Reading a Binding Site on a PemK/MazF Family Toxin, One Change at a Time

The target is a type II toxin-antitoxin system toxin of the PemK/MazF family, from a Gammaproteobacteria bacterium; the sequence may be a single domain of it. Toxins of this family typically cut RNA and are held in check by a partner antitoxin.

Target: MTSSGSRFKPWDVVVVPFPYSDQATDKVRPAVVLSSPRHMQGTGVCYLAMVTSAANPRWPGDVPVSNLRGAGLPAPSVVRPAKIMTLNDSRIVKRLGALPKADQSHVVAAVRVFLAH

The site combines strands and loops. The strands supply Val15, Val28, Pro30, Ser53, Val93, Lys94 and Leu96, a largely nonpolar surface with one prominent positive charge. The loops supply Asp26 and Lys27 on one side, and Ala55 and the run Gly72, Leu73, Pro74, Ala75 and Pro76 on the other. A partner therefore meets greasy patches, exposed backbone and a few charges.

The binder is a minibinder of 92 residues.

Starting design: DEDKYVAVLARPDPVLVQAGGEMTLVRPKPAVIPVTLEVRGRRYTLNVKLIRKDGRNVVRFRLLDADGNLIDSMEVDADGDDAWKRLRLPPQ

Predicted complex (target, then binder):
């Protein structure tokens, strides 16, 4: 697929690979899709904010996930806008759910703080 | 609370396992696939096996402590609901 359609939407909670070898098990991480559908359609690339355990030390801009069930996450988690990655959308493993609107606003605010302007 | 259980999501393949702040992807097979887990410095093994029951794909999970004792087990229909299920870790 040279340019994938919108398999994923902004604010989807997704699982991304972290392959180490050709073993039967691989580590993966949850992440939140930040990029617009138009950008993803045009480039095939997703911008993602990493998600991590709420038990980990906090970073500036961390946003607690206020609805775990809606996000499809099994344990208390935060979105970490200070930790952005890019990934070809074909590499996303699966969709778990979506980030609630209130959390989305906090992530946008945090990203704006981190950007040069 | 992530210290009290191992969470598994069996539908659809691949299976996801959440324990100890880490998430692992497992591709179930008819052979046992062991998944090593560490939770608060203690090691466990989750044995993951694909089985066929009455025309359905089922994933069997067997949670073992470091000495190989069975702590908990469950079978989850691989074609069922997309919901996390929990195997309980010992208290402490």
């Amino acid at each position: 697929m040279t340019s994938s359609g919108s398999r994923f939407k902004p604010w989807d909670v997704v699982v991304v690979p972290f392959p180490y070898s050709d073993q039967a098990t691989d580590k993966v991480r949850p992440a939140v899709v930040l990029s617009s559908p138009r950008h993803m359609q045009g480039t095939g690339v997703c911008y993602l904010a990493m998600v991590t355990s709420a038990a980990n030390p906090r970073w500036p801009g961390d946003v607690p996930v206020s609805n775990l069930r809606g996000a499809g996450l099994p344990a208390p988690s935060v979105v970490r806008p200070a930790k952005i990655m890019t990934l070809n959308d074909s590499r996303i493993v699966k969709r778990l759910g979506a980030l609630p609107k209130a959390d989305q606003s906090h992530v946008v605010a945090a990203v704006r703080v981190f950007l040069a302007h | 609370d992530e210290d009290k259980y191992v969470a598994v999501l069996a539908r659809p393949d691949p299976v996801l396992v959440q324990a100890g702040g880490e998430m692992t992807l497992v591709r179930p097979k008819p052979a046992v696939i062991p998944v090593t887990l560490e939770v608060r410095g203690r090691r466990y093994t989750l044995n993951v096996k694909l089985i066929r029951k009455d025309g359905r794909n089922v994933v069997r999970f067997r949670l073992l402590d470091a000495d190989g004792n069975l702590i908990d087990s469950m079978e989850v229909d691989a074609d069922g609901d997309d919901a996390w299920k929990r195997l309980r870790l010992p208290p402490q």

Structures and binding changes alike come from computation, with a model judging predicted interfaces; nothing here has been measured. Each round introduces two mutations together into the parent, the best design so far.

The first round combines Met23 to Val with Trp84 to Met. When this pair is introduced into the parent, predicted binding to the target declines sharply, and the starting design remains the parent. In the parent, Met23 lies in strand 3, where it covers Val15, Val28 and Pro30 and pairs backbone to backbone with Val28. Trp84, in a loop, packs against Pro74 while its side chain hydrogen-bonds to the backbone of Gly72. The model finds no dependable placement for the double mutant, so its new contacts cannot be read. Both replacements are smaller, and a likely reason is lost nonpolar coverage, though the two effects cannot be separated.

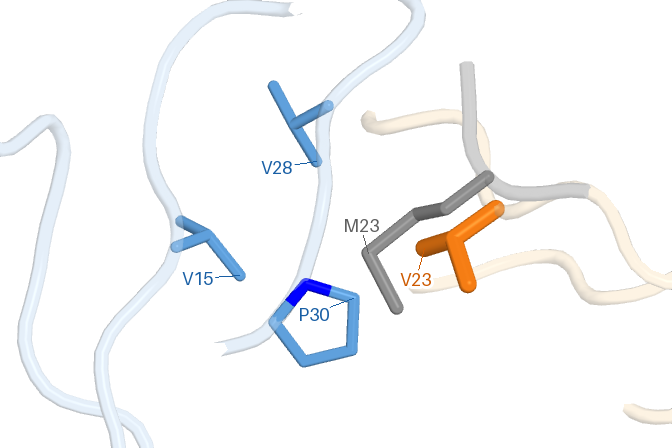
Met23 to Val beside the target's Val15, Val28 and Pro30, with the old side chain in gray, the new one in orange and the target in blue. Each close-up shows one of several predicted models, with close polar atoms joined by dashes; the text goes by what most predictions agree on, which may be fewer bonds.

The next round pairs Glu22 to Asp with Trp84 to Tyr. Binding to the target under these mutations is predicted to be severely impaired, so the parent does not change. Glu22, in strand 3, forms a salt bridge with the target's Lys27 in the parent, and Trp84 makes the contacts with Gly72 and Pro74 already described. Asp keeps the negative charge on a shorter side chain, and Tyr keeps an aromatic ring and a polar group. Again the predicted pose is too uncertain to show what replaces the old contacts. Perhaps the smaller side chains reach less well, but the round does not say which one matters more.

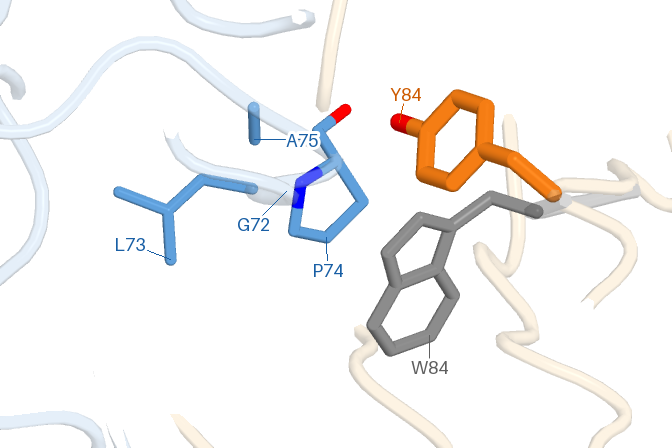
Trp84 to Tyr, with the variant laid onto the earlier design's pose, near the target's Gly72, Leu73, Pro74 and Ala75.

Glu2 to Asp and Trp84 to Phe come next. Their joint effect is predicted to be strongly unfavorable for binding, and the starting design is still the parent. Glu2, in a loop near the start of the binder, hydrogen-bonds to the target's Ser53 and packs on Ala75. Asp is a shorter acid. Phe is aromatic like Trp, but it is smaller and cannot hydrogen-bond through its side chain, so the parent's link to the Gly72 backbone cannot be kept in the same form. That loss may contribute, but without a trustworthy pose the share owed to each mutation stays open.

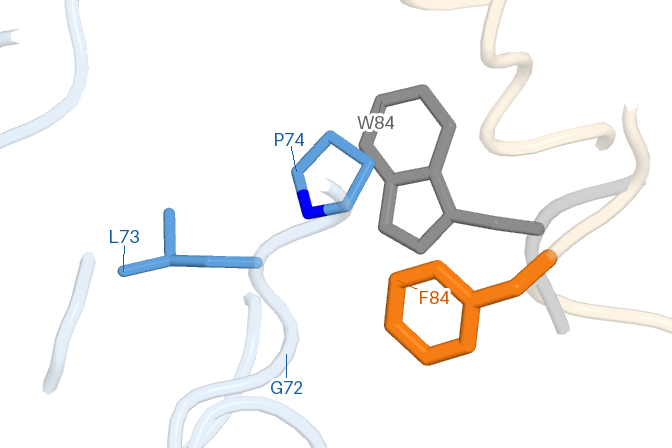
Trp84 to Phe, with the variant laid onto the earlier design's pose, near the target's Gly72, Leu73 and Pro74.

The following round joins Ala7 to Lys, in strand 1, with Pro14 to Glu, in strand 2. When both are introduced into the parent, predicted binding to the target holds roughly steady, and the parent is kept. Ala7 has only marginal contact with Pro74, whereas Lys7 packs on that residue and its side chain hydrogen-bonds to the Pro74 backbone. Pro14 packs on Val93; Glu14 instead forms a salt bridge with Lys94 and packs on it. Met23 also gains packing on Pro74. Against this, Pro12 loses its backbone hydrogen bond to Lys94, and Leu16 loses its packing there. The new polar contacts may simply offset the lost ones.

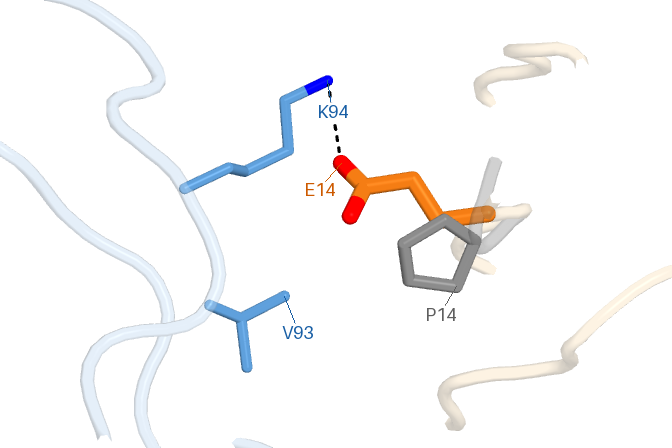
Pro14 to Glu beside the target's Val93 and Lys94.

Now Leu16 to Asp is tried with Glu22 to Asp. Binding to the target is predicted to be severely impaired under this pair, so the starting design remains the parent. Leu16 sits in strand 2 and packs on Val15 and Lys94, while Glu22 holds its salt bridge with Lys27. The model offers no reliable view of the mutated interface. A charged Asp is poorly suited to a place beside nonpolar Val15, which is a plausible part of the explanation. The shortened acid at position 22 is present too, so the fault cannot be assigned to position 16 alone.

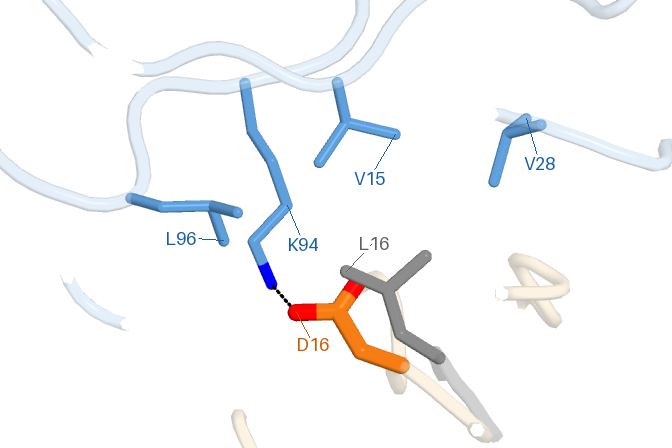
Leu16 to Asp near the target's Val15, Val28, Lys94 and Leu96.

Pro12 to Lys and Thr24 to Ile form the next pair. The predicted effect is close to neutral for binding, and the parent stays in place. Pro12, in a loop, packs on Lys94 and hydrogen-bonds to it through its own backbone; Lys12 keeps only marginal contact, perhaps because two positive charges repel. Thr24, in strand 3, lies at the fringe of Thr25, Asp26, Lys27 and Val28, and Ile24 touches the same residues just as lightly. The contacts do not show what makes up for the loss at position 12.

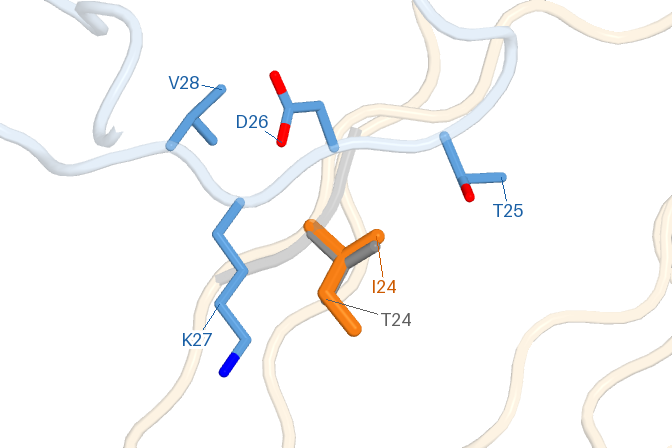
Thr24 to Ile near the target's Thr25, Asp26, Lys27 and Val28.

The next round brings together Gln18 to Asn, in strand 2, and Arg86 to Phe, in strand 8. When they are introduced into the parent, predicted binding to the target improves, and this double mutant becomes the new parent. The contacts change little: Gln18 packs on Pro74 and so does Asn18, while both Arg86 and Phe86 only graze that same proline. Exchanging a charged side chain for a nonpolar one near Pro74 may help, but the listed contacts do not account for the gain, and the two mutations are not separated.

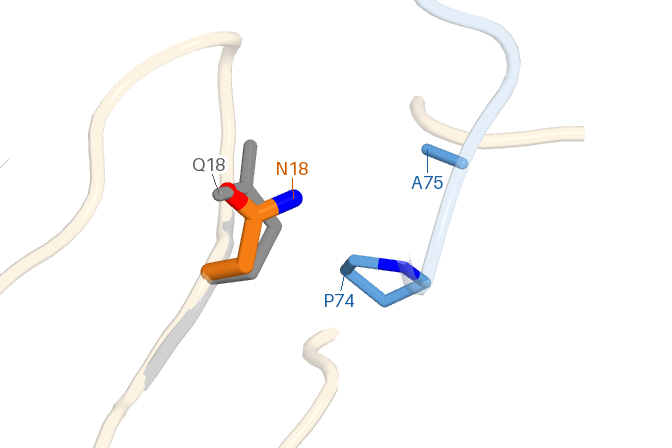
Gln18 to Asn beside the target's Pro74 and Ala75.

From this new parent, Asp13 to Gln is combined with Gly21 to Leu. Binding to the target under the pair is predicted to be badly impaired, so neither mutation is carried forward. Both positions are in loops. Asp13 has no lasting contact with the target, and Gln13 makes only a slight one with Lys94. Gly21 lies at the edge of Ser53, while Leu21 packs on Asn56. On contacts alone the variant seems to lose nothing, so the large decline is unexplained.

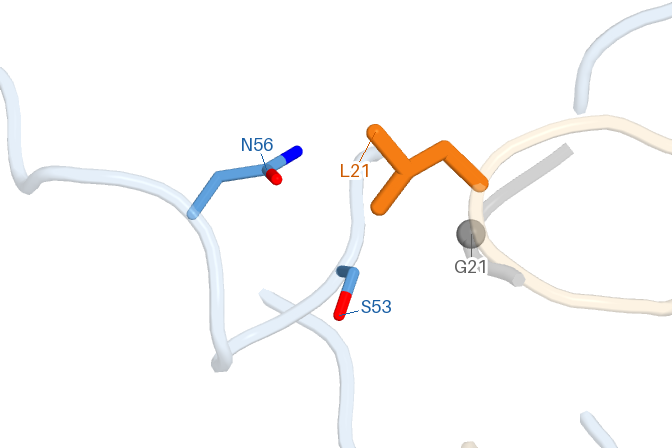
Gly21 to Leu near the target's Ser53 and Asn56.

Asn18 to Gln, which restores the starting residue, is next tested with Met23 to Ile. The predicted effect is unfavorable for binding, and the parent keeps Asn18 and Met23. Gln18 still packs on Pro74. Ile23 retains the backbone pairing with Val28 and the packing on Val28 and Pro30, and Phe86 even gains packing on Pro74. Ile is nonpolar like Met but differently shaped, which may matter in a close-fitting strand; the contacts themselves do not reveal the cause.

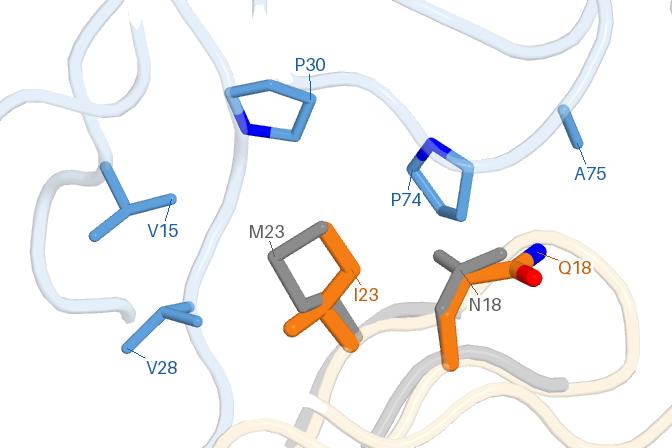
Met23 to Ile and Asn18 to Gln, with the target's Val15, Val28, Pro30, Pro74 and Ala75.

Ala7 to Val and Asn18 to Trp make up the following round. When they enter the parent, predicted binding to the target declines, and the parent is unchanged. Val7 packs on Pro74 just as Ala7 does. Trp18 spreads much further than Asn18, from Pro74 alone to Pro30, Ser53, Pro74 and Ala75. More contact does not bring better predicted binding here, possibly because so large a side chain is costly to accommodate.

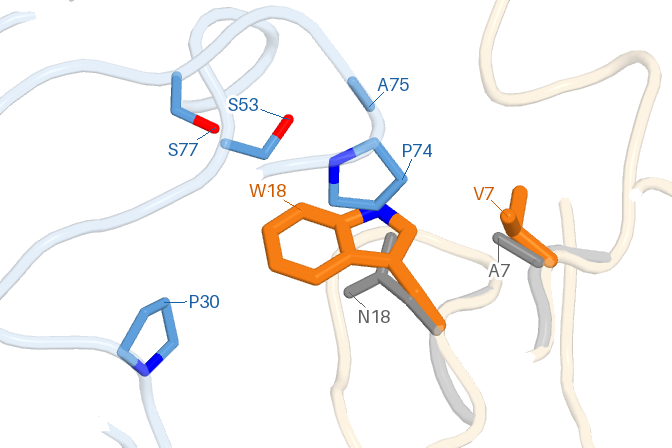
Asn18 to Trp and Ala7 to Val, with the target's Pro30, Ser53, Pro74, Ala75 and Ser77.

Then come Thr24 to Lys and Phe86 to Met. Binding to the target under these mutations is predicted to be about the same, and the parent remains. Lys24 packs on Asp26, where Thr24 had only light contacts, and opposite charges make that a sensible neighbor. Met86 grazes Pro74 as Phe86 does. Elsewhere, Leu25 loses its packing on Val93, which may cancel what Lys24 adds.

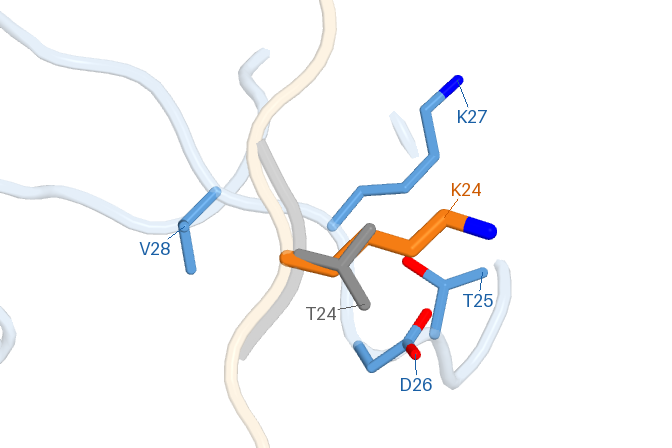
Thr24 to Lys near the target's Thr25, Asp26, Lys27 and Val28.

Ala7 to Leu is now joined by Glu22 to Lys. The predicted effect is unfavorable for binding, so the parent stands. Leu7 continues to pack on Pro74, and Met23 gains packing on the same residue. At position 22, however, the salt bridge with Lys27 disappears and Lys22 makes only slight contact. Setting one positive charge near another is a likely handicap, although the larger side chain at position 7 may also play a part.

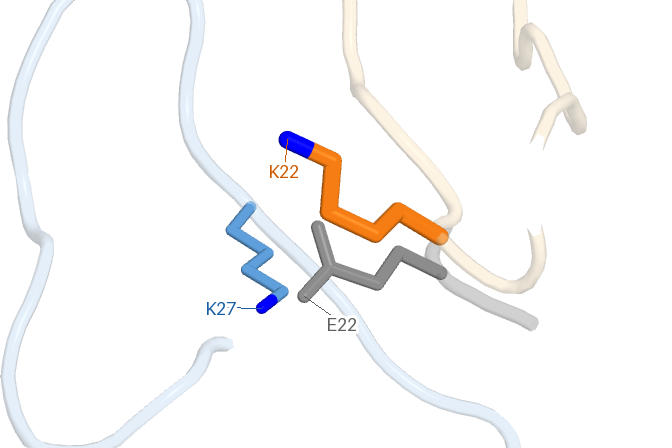
Glu22 to Lys beside the target's Lys27.

Next, Pro14 to Leu is paired with Ala83 to Lys. When the two are introduced into the parent, predicted binding to the target improves, and the result becomes the new parent. Pro14 packs on Val93 and hydrogen-bonds to Lys94 through its backbone; Leu14 packs on Lys94 instead. Neither Ala83 nor Lys83 has a lasting contact with the target, but neighboring Asp82 gains a salt bridge with Lys94. Nonpolar packing and charge pairing around that lysine may together favor the variant, without showing which mutation deserves the credit.

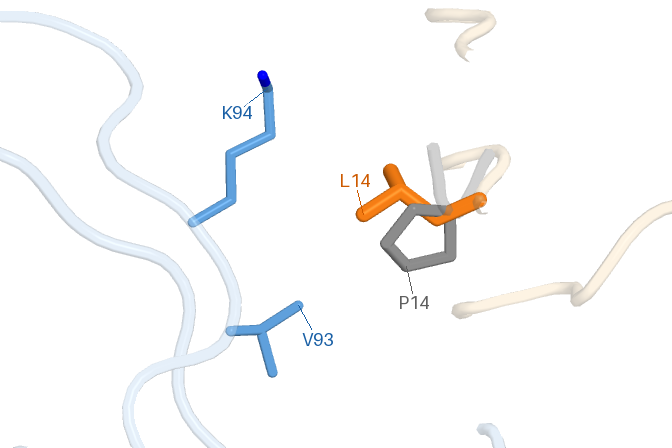
Pro14 to Leu beside the target's Val93 and Lys94.

Arg11 to Glu and Phe86 to Tyr are then introduced together. Binding to the target is predicted to be largely preserved, and the parent is retained. Arg11, in strand 1, places a positive charge close to Lys94, whereas Glu11 forms a salt bridge with it. Tyr86 adds a side-chain hydrogen bond to the backbone of Pro74. Met23 gains packing on Pro74 and Thr24 on Thr25, but Ala7 loses its packing on Pro74. These attractive additions bring no clear predicted gain, and the contacts do not fully explain why.

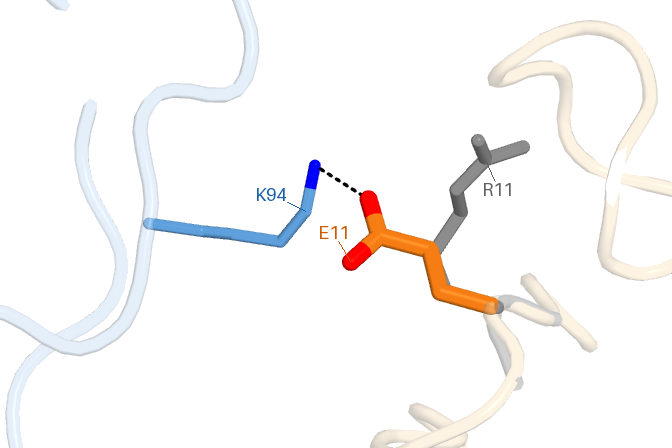
Arg11 to Glu beside the target's Lys94.

The next pair is Glu2 to Asp and Ala7 to His. Its predicted effect is unfavorable for binding, and the parent keeps both original residues. Glu2 hydrogen-bonds to Ser53 and packs on Ala75, but Asp2 has no lasting contact with the target. His7 keeps the packing on Pro74 and adds a side-chain hydrogen bond to its backbone. The shorter acid's loss of contact is a plausible reason for the decline, though His7 may contribute.

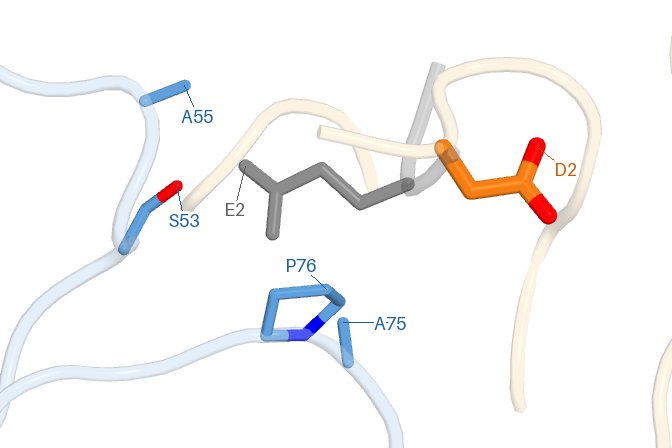
Glu2 to Asp near the target's Ser53, Ala55, Ala75 and Pro76.

Leu14 to Glu is tried with Met23 to Val. When this pair is introduced into the parent, predicted binding to the target declines sharply, and the parent is kept. Glu14 exchanges Leu14's packing on Lys94 for a salt bridge with it. Val23 retains the backbone pairing with Val28 and the packing on it, but loses Pro30, and Leu25 loses its packing on Val93. The reduced nonpolar coverage probably outweighs the added charge pair.

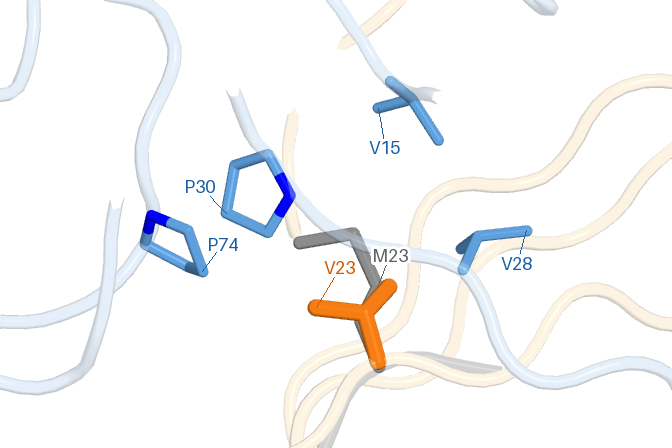
Met23 to Val near the target's Val15, Val28, Pro30 and Pro74.

With the rounds complete, the best design is the parent just retained. It differs from the starting design by Gln18 to Asn, Arg86 to Phe, Pro14 to Leu and Ala83 to Lys, and its predicted binding is far better than that of the start.

Best design: DEDKYVAVLARPDLVLVNAGGEMTLVRPKPAVIPVTLEVRGRRYTLNVKLIRKDGRNVVRFRLLDADGNLIDSMEVDADGDDKWKFLRLPPQ

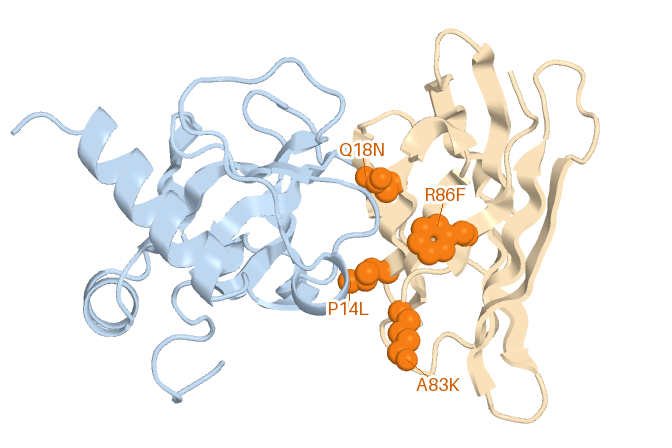
The whole complex of the best design, with the target in pale blue, the binder in pale orange and the side chains that differ from the start as orange spheres.

What does this target want from a binder? The predictions favor a large aromatic residue with a polar group at position 84: Trp packs on Pro74 and hydrogen-bonds to the Gly72 backbone, and Met, Tyr and Phe all accompany large declines, each alongside another mutation. In the central strands they favor nonpolar side chains. Met23 covers Val28 and Pro30, and both Val and Ile accompany losses there. Leu16 packs on Val15, where Asp appears in a sharply worse pair. Leu25 bridges Val28 and Val93, but it is never mutated, so its importance is only inferred.

Charge and length both seem to count at the edges. The predictions favor Glu22 opposite Lys27 and Glu2 near Ser53 and Ala75; the shorter Asp appears only in declining pairs at either position, as does a positive charge at position 22. Around Lys94, Leu14 and a salt bridge from Asp82 belong to the best design, yet acids at positions 11 and 14 bring no predicted gain despite their own salt bridges.

Near Pro74, small residues look safest. Ala7 outlasts Val, Leu and His in paired tests, while Lys is roughly neutral, and Asn18 is favored over Gln and Trp with the same caution about partners. Positions 12, 24 and 86 tolerate several side chains, so they are gentler places to explore. Changing Asp13 and Gly21 together is best avoided, even though the contacts do not say why. The broader lesson is that an added contact is not a gain in itself: the predictions favor keeping the nonpolar core and the well-placed Trp84 before adding anything at the rim.